The target is a DUF4180 domain-containing protein from Actinomycetes.

Target sequence: MTPPVRAAYGSPIFRRAWEKVLRAMPEKLVDLHGIRAVALDPYGERIRGERDAVDLVGVALGYDADMLVIPAGRFHDDFFRLSTRVAGDVVLKFQMYRIRVAVVGDISRHVARSSALRDFVAETNRGDGFWFVATEEELDARLAARTASGPATVP

Starting nanobody, numbered sequentially along the chain: QVQLVESGGGLVQAGGSLRLSCAASGRTSGIHVMGWFRQAPGKEREFVAAIIWSPGSTYYADSVKGRFTISRDNAKNTVYLQMNSLKPEDTAVYYCAAVLMLRGLSSDYRPNSYWGQGTQVTVSS

Backbone model:
Amino acid sequence: MTPPVRAAYGSPIFRRAWEKVLRAMPEKLVDLHGIRAVALDPYGERIRGERDAVDLVGVALGYDADMLVIPAGRFHDDFFRLSTRVAGDVVLKFQMYRIRVAVVGDISRHVARSSALRDFVAETNRGDGFWFVATEEELDARLAARTASGPATVP
Amino acid sequence: QVQLVESGGGLVQAGGSLRLSCAASGRTSGIHVMGWFRQAPGKEREFVAAIIWSPGSTYYADSVKGRFTISRDNAKNTVYLQMNSLKPEDTAVYYCAAVLMLRGLSSDYRPNSYWGQGTQVTVSS
Repeated sequence: MTPPVRAAYGSPIFRRAWEKVLRAMPEKLVDLHGIRAVALDPYGERIRGERDAVDLVGVALGYDADMLVIPAGRFHDDFFRLSTRVAGDVVLKFQMYRIRVAVVGDISRHVARSSALRDFVAETNRGDGFWFVATEEELDARLAARTASGPATVP
Repeated sequence: QVQLVESGGGLVQAGGSLRLSCAASGRTSGIHVMGWFRQAPGKEREFVAAIIWSPGSTYYADSVKGRFTISRDNAKNTVYLQMNSLKPEDTAVYYCAAVLMLRGLSSDYRPNSYWGQGTQVTVSS
């Protein structure tokens, strides 16, 4: 289904007018099935610990957003090594401020090396607040499925 | 769903100043970026300045840097363009524009956008 096309305004001339500005932005405000979300740029500063998570909570709150979409490559490798405790600290911080997070990207190289990480990912994915998904398409489908089910009936 | 109303245009001598305003109304919670474009007779519409709704970062065309300032009223859904050291080549119709939040992640360059009707700025020698 083609999105409703502000591209009808968005002849190539109008689309080009905003294109340079939009490409320069470090964050994009997006609507994901009714959820107001901030999508982070894949090439921004690395997320190394809970201080970085607090900064990102501030970004989300500044946009009045309920969710952050974070490319997996934004995380320092220590996040994926559970012995560092970085992942737990980061996830807890977002949960404390009730900001939902979707980490988007292929993390299979990390999961292949650590059954503890695999179990952590599976556990957090069962919840509603912090998800790991491989692709944007997977995130879209997951959110669409939850919208169709209704949040009041989440088992 | 968003309406944009510009004001503040007019005639001014070279070296002078004007302040343009653009008030947004309607479903303004979805606004991501607001900005100004201009079009001189016989020329294409060109970018002038933009402000990101949060955190408030600003962007300018090279031709106006140091002379024009874009700002936002925190209490209102209004953006301003302060134009100083005006030159005859700044003469144009100035349009306010807004871009709404993007629908989904895969449609990066298909923004919902709105435009005002424009306000004339004329800079005489």

All structures and binding effects described here are computed, and confirming them would take experiments.

## Design 1

The CDR3 edits R103->I + R110->D move predicted binding upward. Binder R103 only grazes target D31, whereas I103 rests against it. Binder R110 has no lasting contact, and D110 lightly touches target Y9, G10 and F14. Elsewhere, binder H32 loses its hydrogen bond to the target L29 backbone, and binder Y109 and P111 leave target R23 and L22, respectively.

Swapping a positive charge for a negative one may suit a target loop that carries R15 and R16, but the contacts explain little. Both edits pass into the new parent.

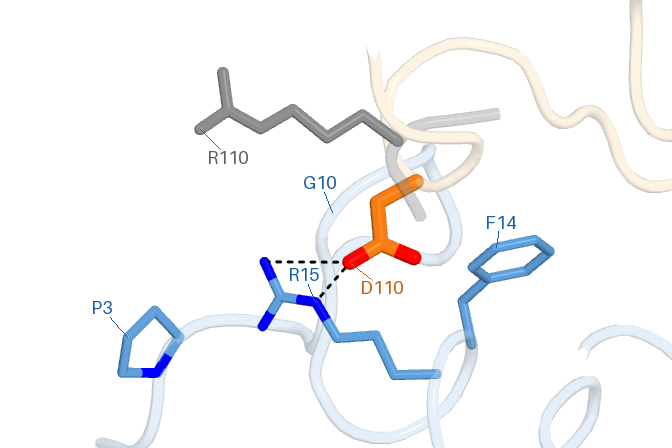
R110->D near target P3, G10, F14 and R15, with the old side chain in gray, the new one in orange and target residues in blue. Only one of the repeated predictions is pictured each time, with dashes for its possible hydrogen bonds; the discussion ignores those that don't recur across predictions.

## Design 2

In the S29->N variant, the binder's predicted hold on the target is essentially unchanged. Binder S29, in CDR1, hydrogen-bonds through its backbone to target R36, while N29 only brushes that residue. The bond therefore seems to contribute little. The parent stays.

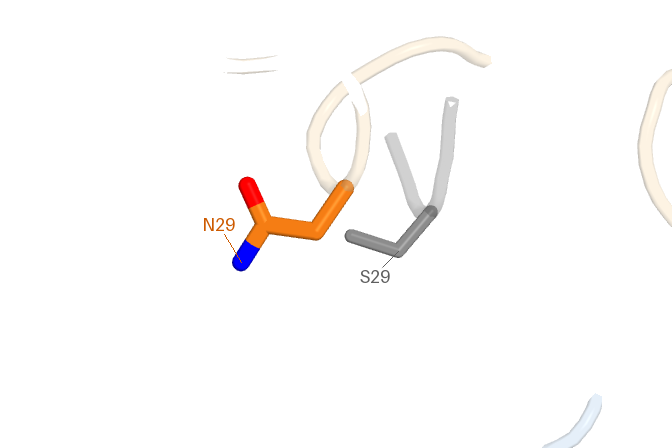
S29->N, with no target residue close enough to be drawn.

## Design 3

Predicted binding by the A97->F + I103->H + P111->F variant falls far behind that of the parent. In the parent's CDR3, A97 lies against target W18, I103 against target D31, and P111 just reaches target Y9.

The variant cannot be placed reliably on the target, so its contacts are unknown. Phenylalanine may be too large for the space alanine occupies beside target W18, although any of the edits could be responsible. None is kept.

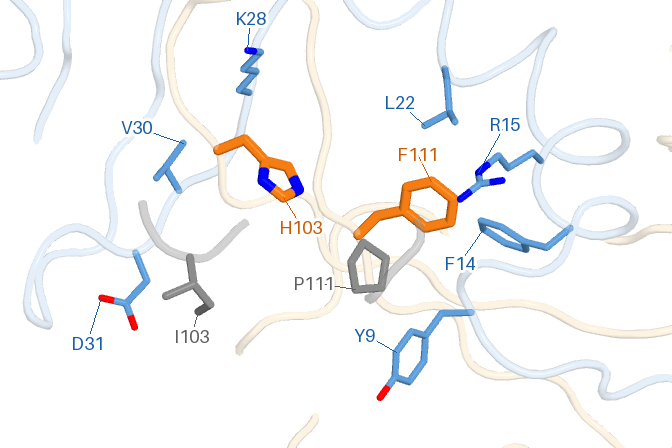
P111->F and I103->H, with the variant laid onto the parent's pose, near target Y9, F14, R15, L22, K28, V30 and D31.

## Design 4

With P55->V in CDR2, predicted binding goes up. Proline and valine both sit against target Y63, and binder S54 loses its hydrogen bond to the target G62 backbone, so the contacts do not account for the gain. Valine may keep the nonpolar contact while freeing the loop from proline's backbone constraint. This design becomes the parent.

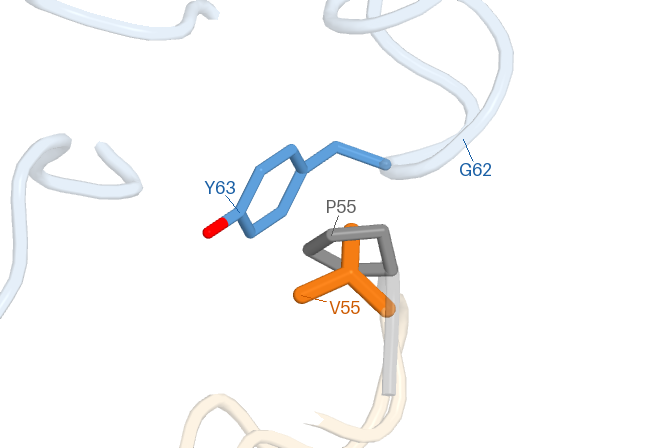
P55->V beside target G62 and Y63.

## Design 5

In the S54->T + Y109->V variant, the modelled hold on the target is weaker. Binder T54 meets target Y63 as serine does, but the shorter V109 gives up the contact that Y109 makes with target L22.

Binder P111 now reaches target L22, and binder H32 regains its bond to the target L29 backbone. However, H32 leaves target M25 and Y63, and binder Y59 leaves target V21. The net loss of nonpolar contact may explain the decline. Both edits are dropped.

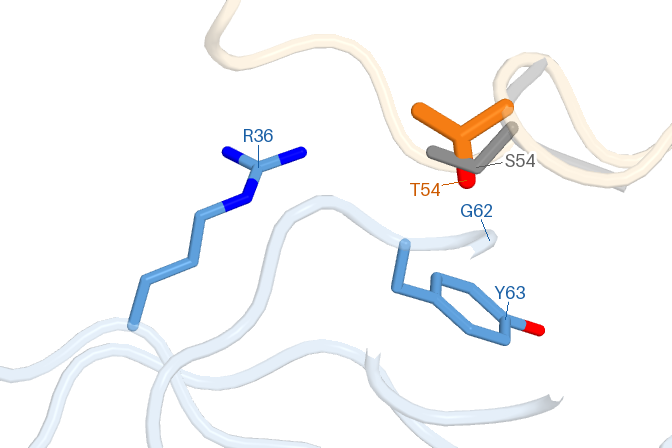
S54->T near target R36, G62 and Y63.

## Design 6

Computed binding by the V33->Y + V99->L + M101->N variant trails the parent's by a wide margin. In the parent, V33 touches target W18 and M25, V99 touches target W18 and L22, and M101 lies across target L29, V30, D31 and R36.

No dependable binding arrangement emerges for the variant. Tyrosine could crowd the target helix, and the short, polar asparagine is unlikely to cover the surface that methionine does, but the effects cannot be separated. The parent is retained.

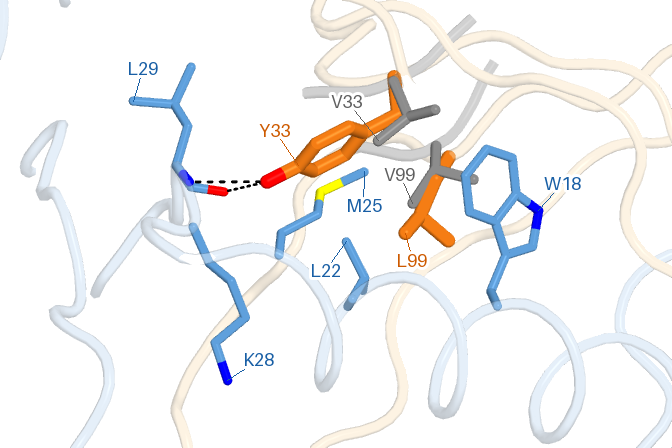
V33->Y and V99->L near target W18, L22, M25, K28 and L29.

## Design 7

For V55->P + M101->E, the predicted direction is sharply downward. Binder P55 still contacts target Y63, but restoring it undoes the favorable edit of design 4. Binder E101 keeps methionine's contacts with target L29 and D31, loses target V30, and forms a salt bridge with target R36. It also puts a negative charge close to the acidic D31.

Binder E44 and Y59 lose contact with target I13 and V21, respectively. Repulsion and reduced nonpolar coverage plausibly outweigh the salt bridge and add to the cost of proline. Neither edit is kept.

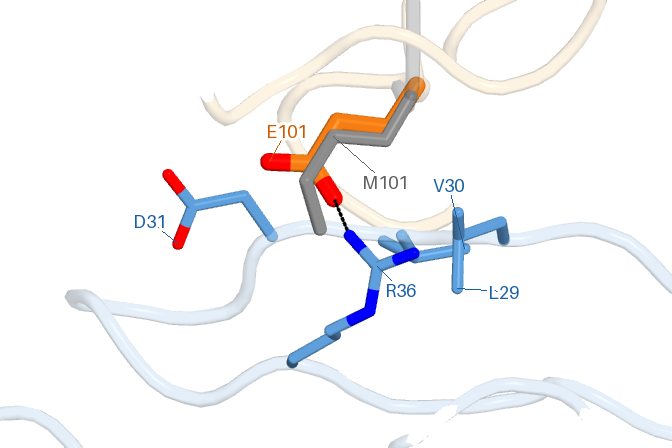
M101->E among target L29, V30, D31 and R36.

## Design 8

In the H32->F + S54->N variant, the binder's predicted hold is stronger. In CDR1, H32 touches target M25, L29 and Y63, and F32 extends this set to L22 and K28. In CDR2, N54 keeps serine's contact with target Y63 and adds a hydrogen bond to target R36.

A nonpolar ring suits this largely hydrophobic patch, and asparagine can accept a bond from arginine, so either edit may help. Binder Y59 loses target V21 and binder L102 loses target V30. Both edits carry forward.

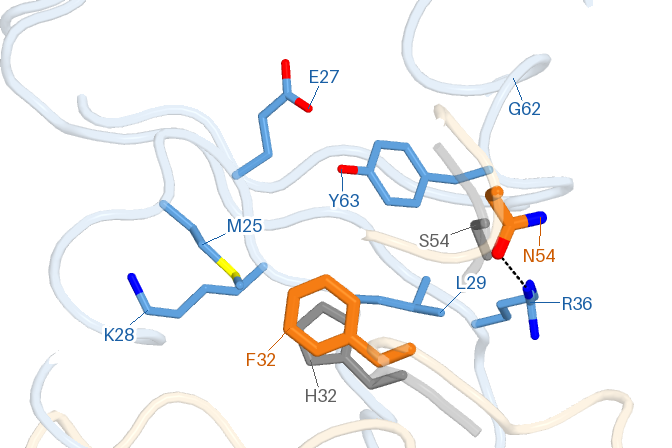
H32->F and S54->N near target M25, E27, K28, L29, R36, G62 and Y63.

## Design 9

Predicted binding by the I52->V + V99->L + I103->K variant surpasses that of the parent. The smaller binder V52 keeps target Y63 but lets go of M25. Binder V99 touches only target W18 in this parent, and the longer L99 also reaches L22. Binder K103 replaces a glancing contact with target D31 with a closer one and a salt bridge. Binder Y59 gains target A24, while binder E44 loses target I13.

Fuller contact with the helix and the charge pair may both contribute, though positive charge alone seems insufficient, since the original R103 makes no such bridge. The result also suggests that L99 is not by itself the problem in design 6. This design is the new parent.

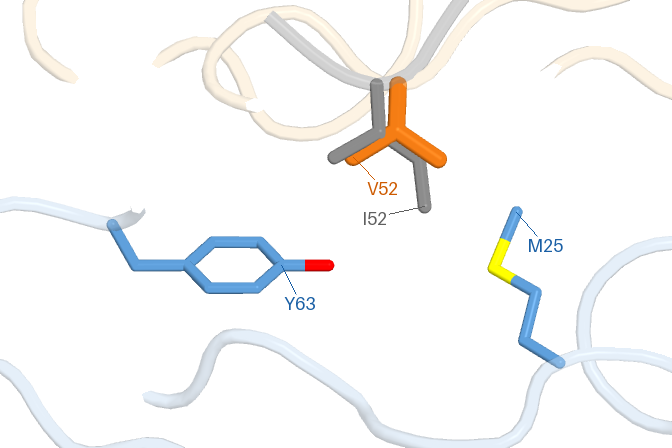
I52->V beside target M25 and Y63.

## Design 10

The edits V33->I + V55->P + L99->A move predicted binding downward. Each position keeps part of its contact: binder I33 holds target W18 but loses M25, P55 holds target Y63 but loses G62, and A99 holds target W18 but loses L22.

The binder also shifts. Its D108 gains a backbone hydrogen bond to target R16 and its Y109 meets target L22 and K28, but its S29 loses the bond to target R36 and its F32 leaves target K28 and Y63. Thinner hydrophobic coverage is a likely cause. The parent stands.

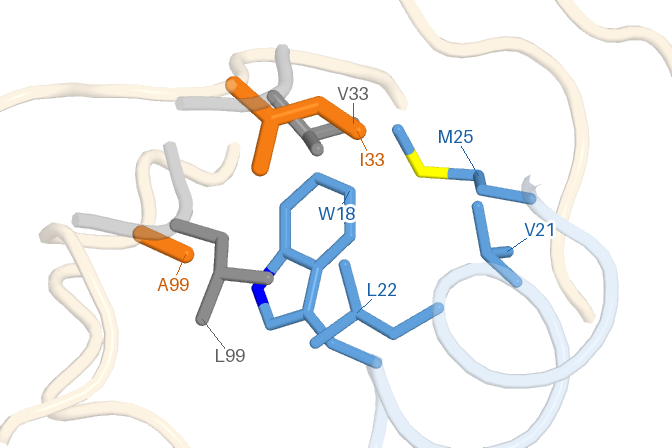
V33->I and L99->A near target W18, V21, L22 and M25.

## Design 11

In the G35->R + Y114->H variant, the computed hold is much weaker. Binder G35 sits at the edge of target W18, and binder Y114 touches target A7. The variant binds in a different orientation, with R35 hydrogen-bonded to the target L61 backbone and H114 making no persistent contact.

A long, charged side chain probably cannot fit where glycine leaves room for the tryptophan, although this edit is not tested alone. Both edits are discarded.

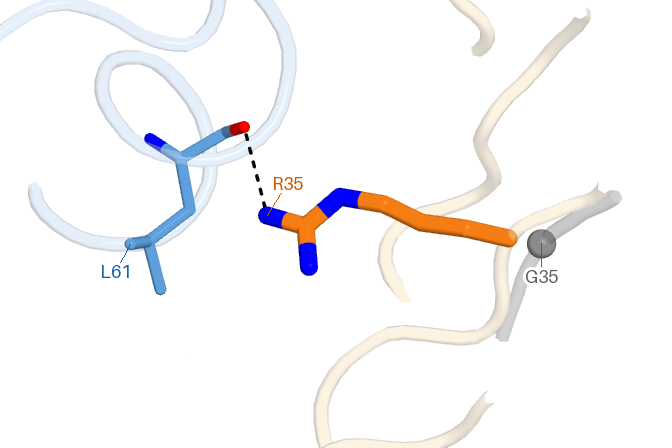
G35->R near target L61, with the old binder laid onto the new pose.

## Design 12

Modelled binding by the G30->R + Y109->P + P111->D variant exceeds that of the parent. Binder G30 and Y109 have no stable contacts in the parent, whereas R30 forms a salt bridge with target D31 and P109 rests on target L22. Binder D111 gives up proline's contact with target R15.

Elsewhere, binder R45 hydrogen-bonds to the target R15 backbone, binder Y95 meets target F14, and binder S106 hydrogen-bonds to target E136. Charge pairing and a better-seated CDR3 could each explain the gain. All three edits enter the parent.

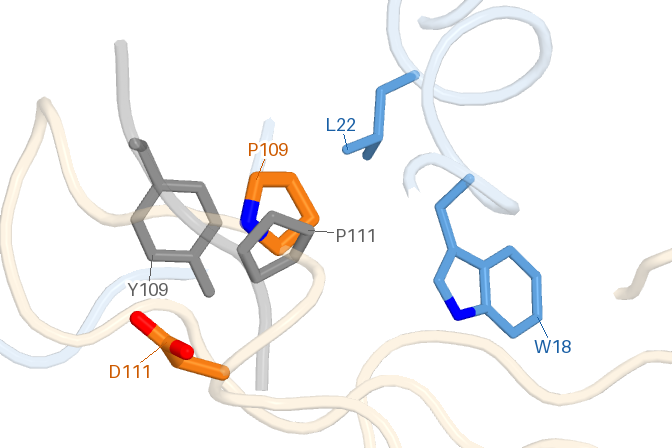
Y109->P and P111->D near target W18 and L22, with the old binder laid onto the new pose.

## Design 13

With L99->Q + L102->F, predicted binding shows no clear movement. Binder Q99 reaches target W18 and L22 just as leucine does, suggesting that reach matters more here than strict hydrophobicity. Binder F102 keeps the contact with target K28 and the backbone bonds to target L29 and D31, and adds target L22 and V30.

Binder A50 gains target W18 and binder L105 gains a backbone bond to target K28, while binder S113 loses its bond to target W18. The extra contacts bring no net benefit, and the parent stays.

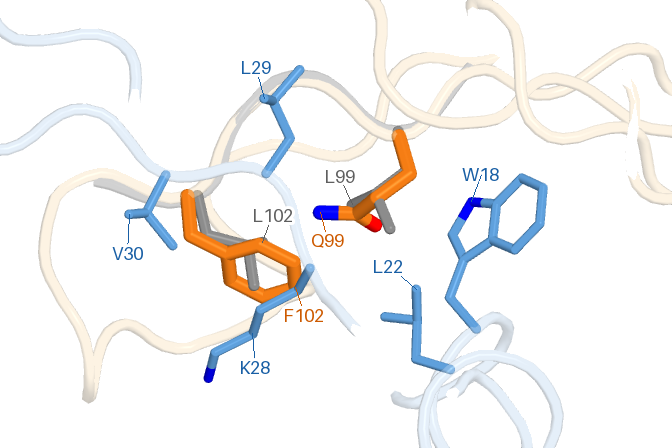
L102->F and L99->Q near target W18, L22, K28, L29 and V30.

## Design 14

In the F32->V + D110->E variant, the predicted hold is far weaker. Binder F32 spans target L22, M25, K28, L29 and Y63, of which V32 retains only L29. Binder D110 touches target R15 and bonds to the R16 backbone. The longer E110 touches target Y9, F14 and R15 and bonds to the A17 backbone instead.

Binder F47 gains target K20, but binder R45, V52 and Y95 lose their links to target R15, Y63 and F14, respectively. Removing the ring is a plausible cause, though glutamate may also displace neighboring contacts. Neither edit is adopted.

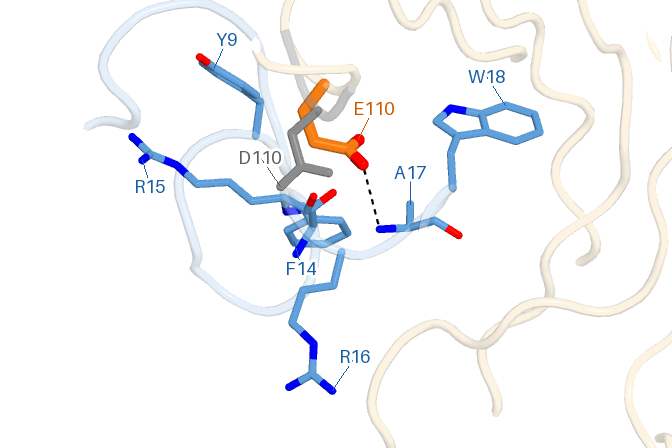
D110->E near target Y9, F14, R15, R16, A17 and W18.

## Design 15

Predicted binding by the F32->D + Y59->L + G104->M variant trails that of the parent. Binder D32 hydrogen-bonds to the target L29 backbone and touches L29, but abandons the rest of phenylalanine's patch. Binder L59 keeps tyrosine's contacts with target V21 and A24 and loses M25. Binder M104 trades glycine's backbone bond with target D31 for contacts with target L32, V69, E136 and L139.

Binder L105 moves off target V30 toward E137 and D140, and binder V52 also loses target M25. The new contacts apparently cannot offset the losses around that methionine and along the strand. The parent is retained.

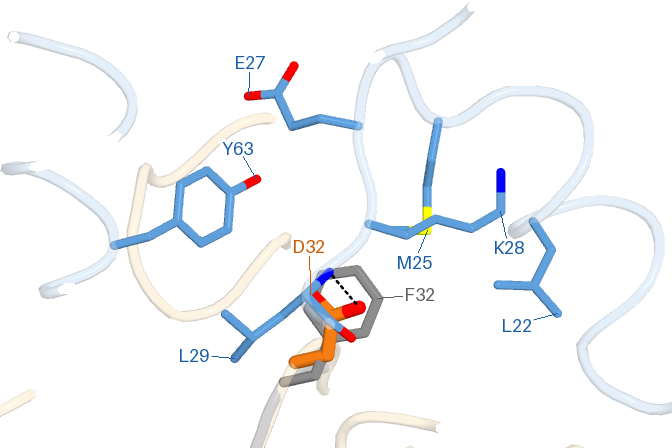
F32->D near target L22, M25, E27, K28, L29 and Y63.

## Design 16

L102->S leaves predicted binding about level. Binder S102 keeps the backbone bond to target D31, but loses leucine's bond to target L29 and its contact with target K28. Binder F32 and L105 also lose target L22 and V30, respectively. Together with design 13, this suggests that side-chain size matters little at this position. The parent stays.

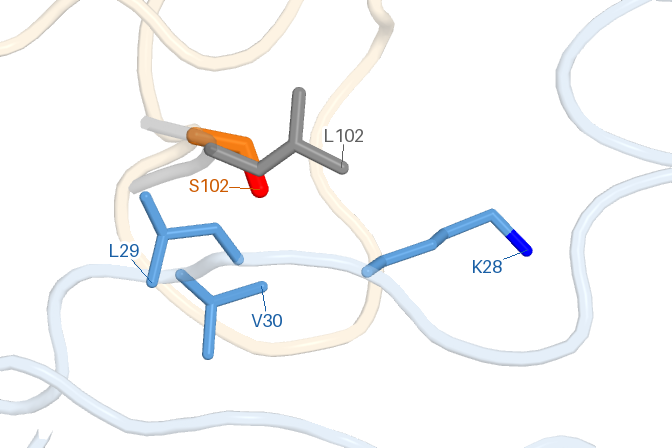
L102->S near target K28, L29 and V30.

## What the predictions favor

Design 12 is the best overall, with a confidently modelled interface and predicted binding far above that of the starting nanobody. It carries G30->R + H32->F + I52->V + S54->N + P55->V + V99->L + R103->K + Y109->P + R110->D + P111->D.

Final sequence: QVQLVESGGGLVQAGGSLRLSCAASGRTSRIFVMGWFRQAPGKEREFVAAIVWNVGSTYYADSVKGRFTISRDNAKNTVYLQMNSLKPEDTAVYYCAALLMLKGLSSDPDDNSYWGQGTQVTVSS

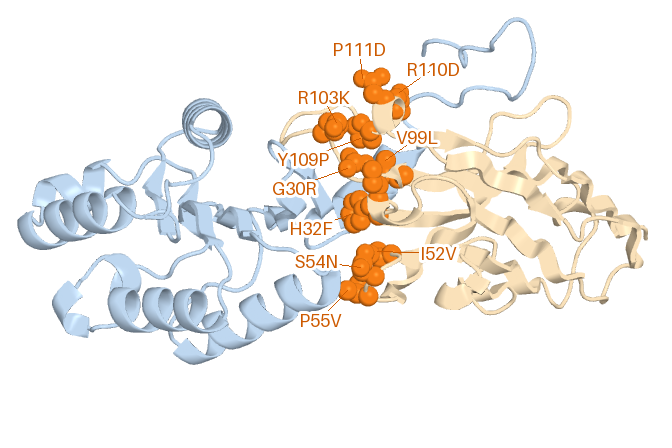
The final complex, with the target in pale blue, the binder in pale orange and side chains that differ from the start as orange spheres.

The predictions favor close, mostly nonpolar coverage of target W18, V21, L22 and M25. Binder V33, F37, F47, Y59, A97, L99 and P109 supply it, while the aromatic F32 links this surface to target L29 and Y63. Position 99 appears to need the reach of leucine or glutamine. Beside target Y63, valine is preferred to proline at binder position 55.

Along the target strand, the favored arrangement has an uncharged M101, backbone hydrogen bonds from binder L102 and G104, and a nonpolar L105 against target V30, L32 and V69. The side chain at 102 can vary widely. Polar partners complete the interface: binder R30 for target D31, N54 for target R36, and D110 for the target R15 and R16 loop. The salt bridge from binder K103 is not among the final contacts, so its role is uncertain.

The predictions argue against bulky residues at binder positions 33, 35 and 97, an acid at 101 next to target D31, and a small side chain at 32. Each of these cautions comes from designs with several edits, so each remains an inference.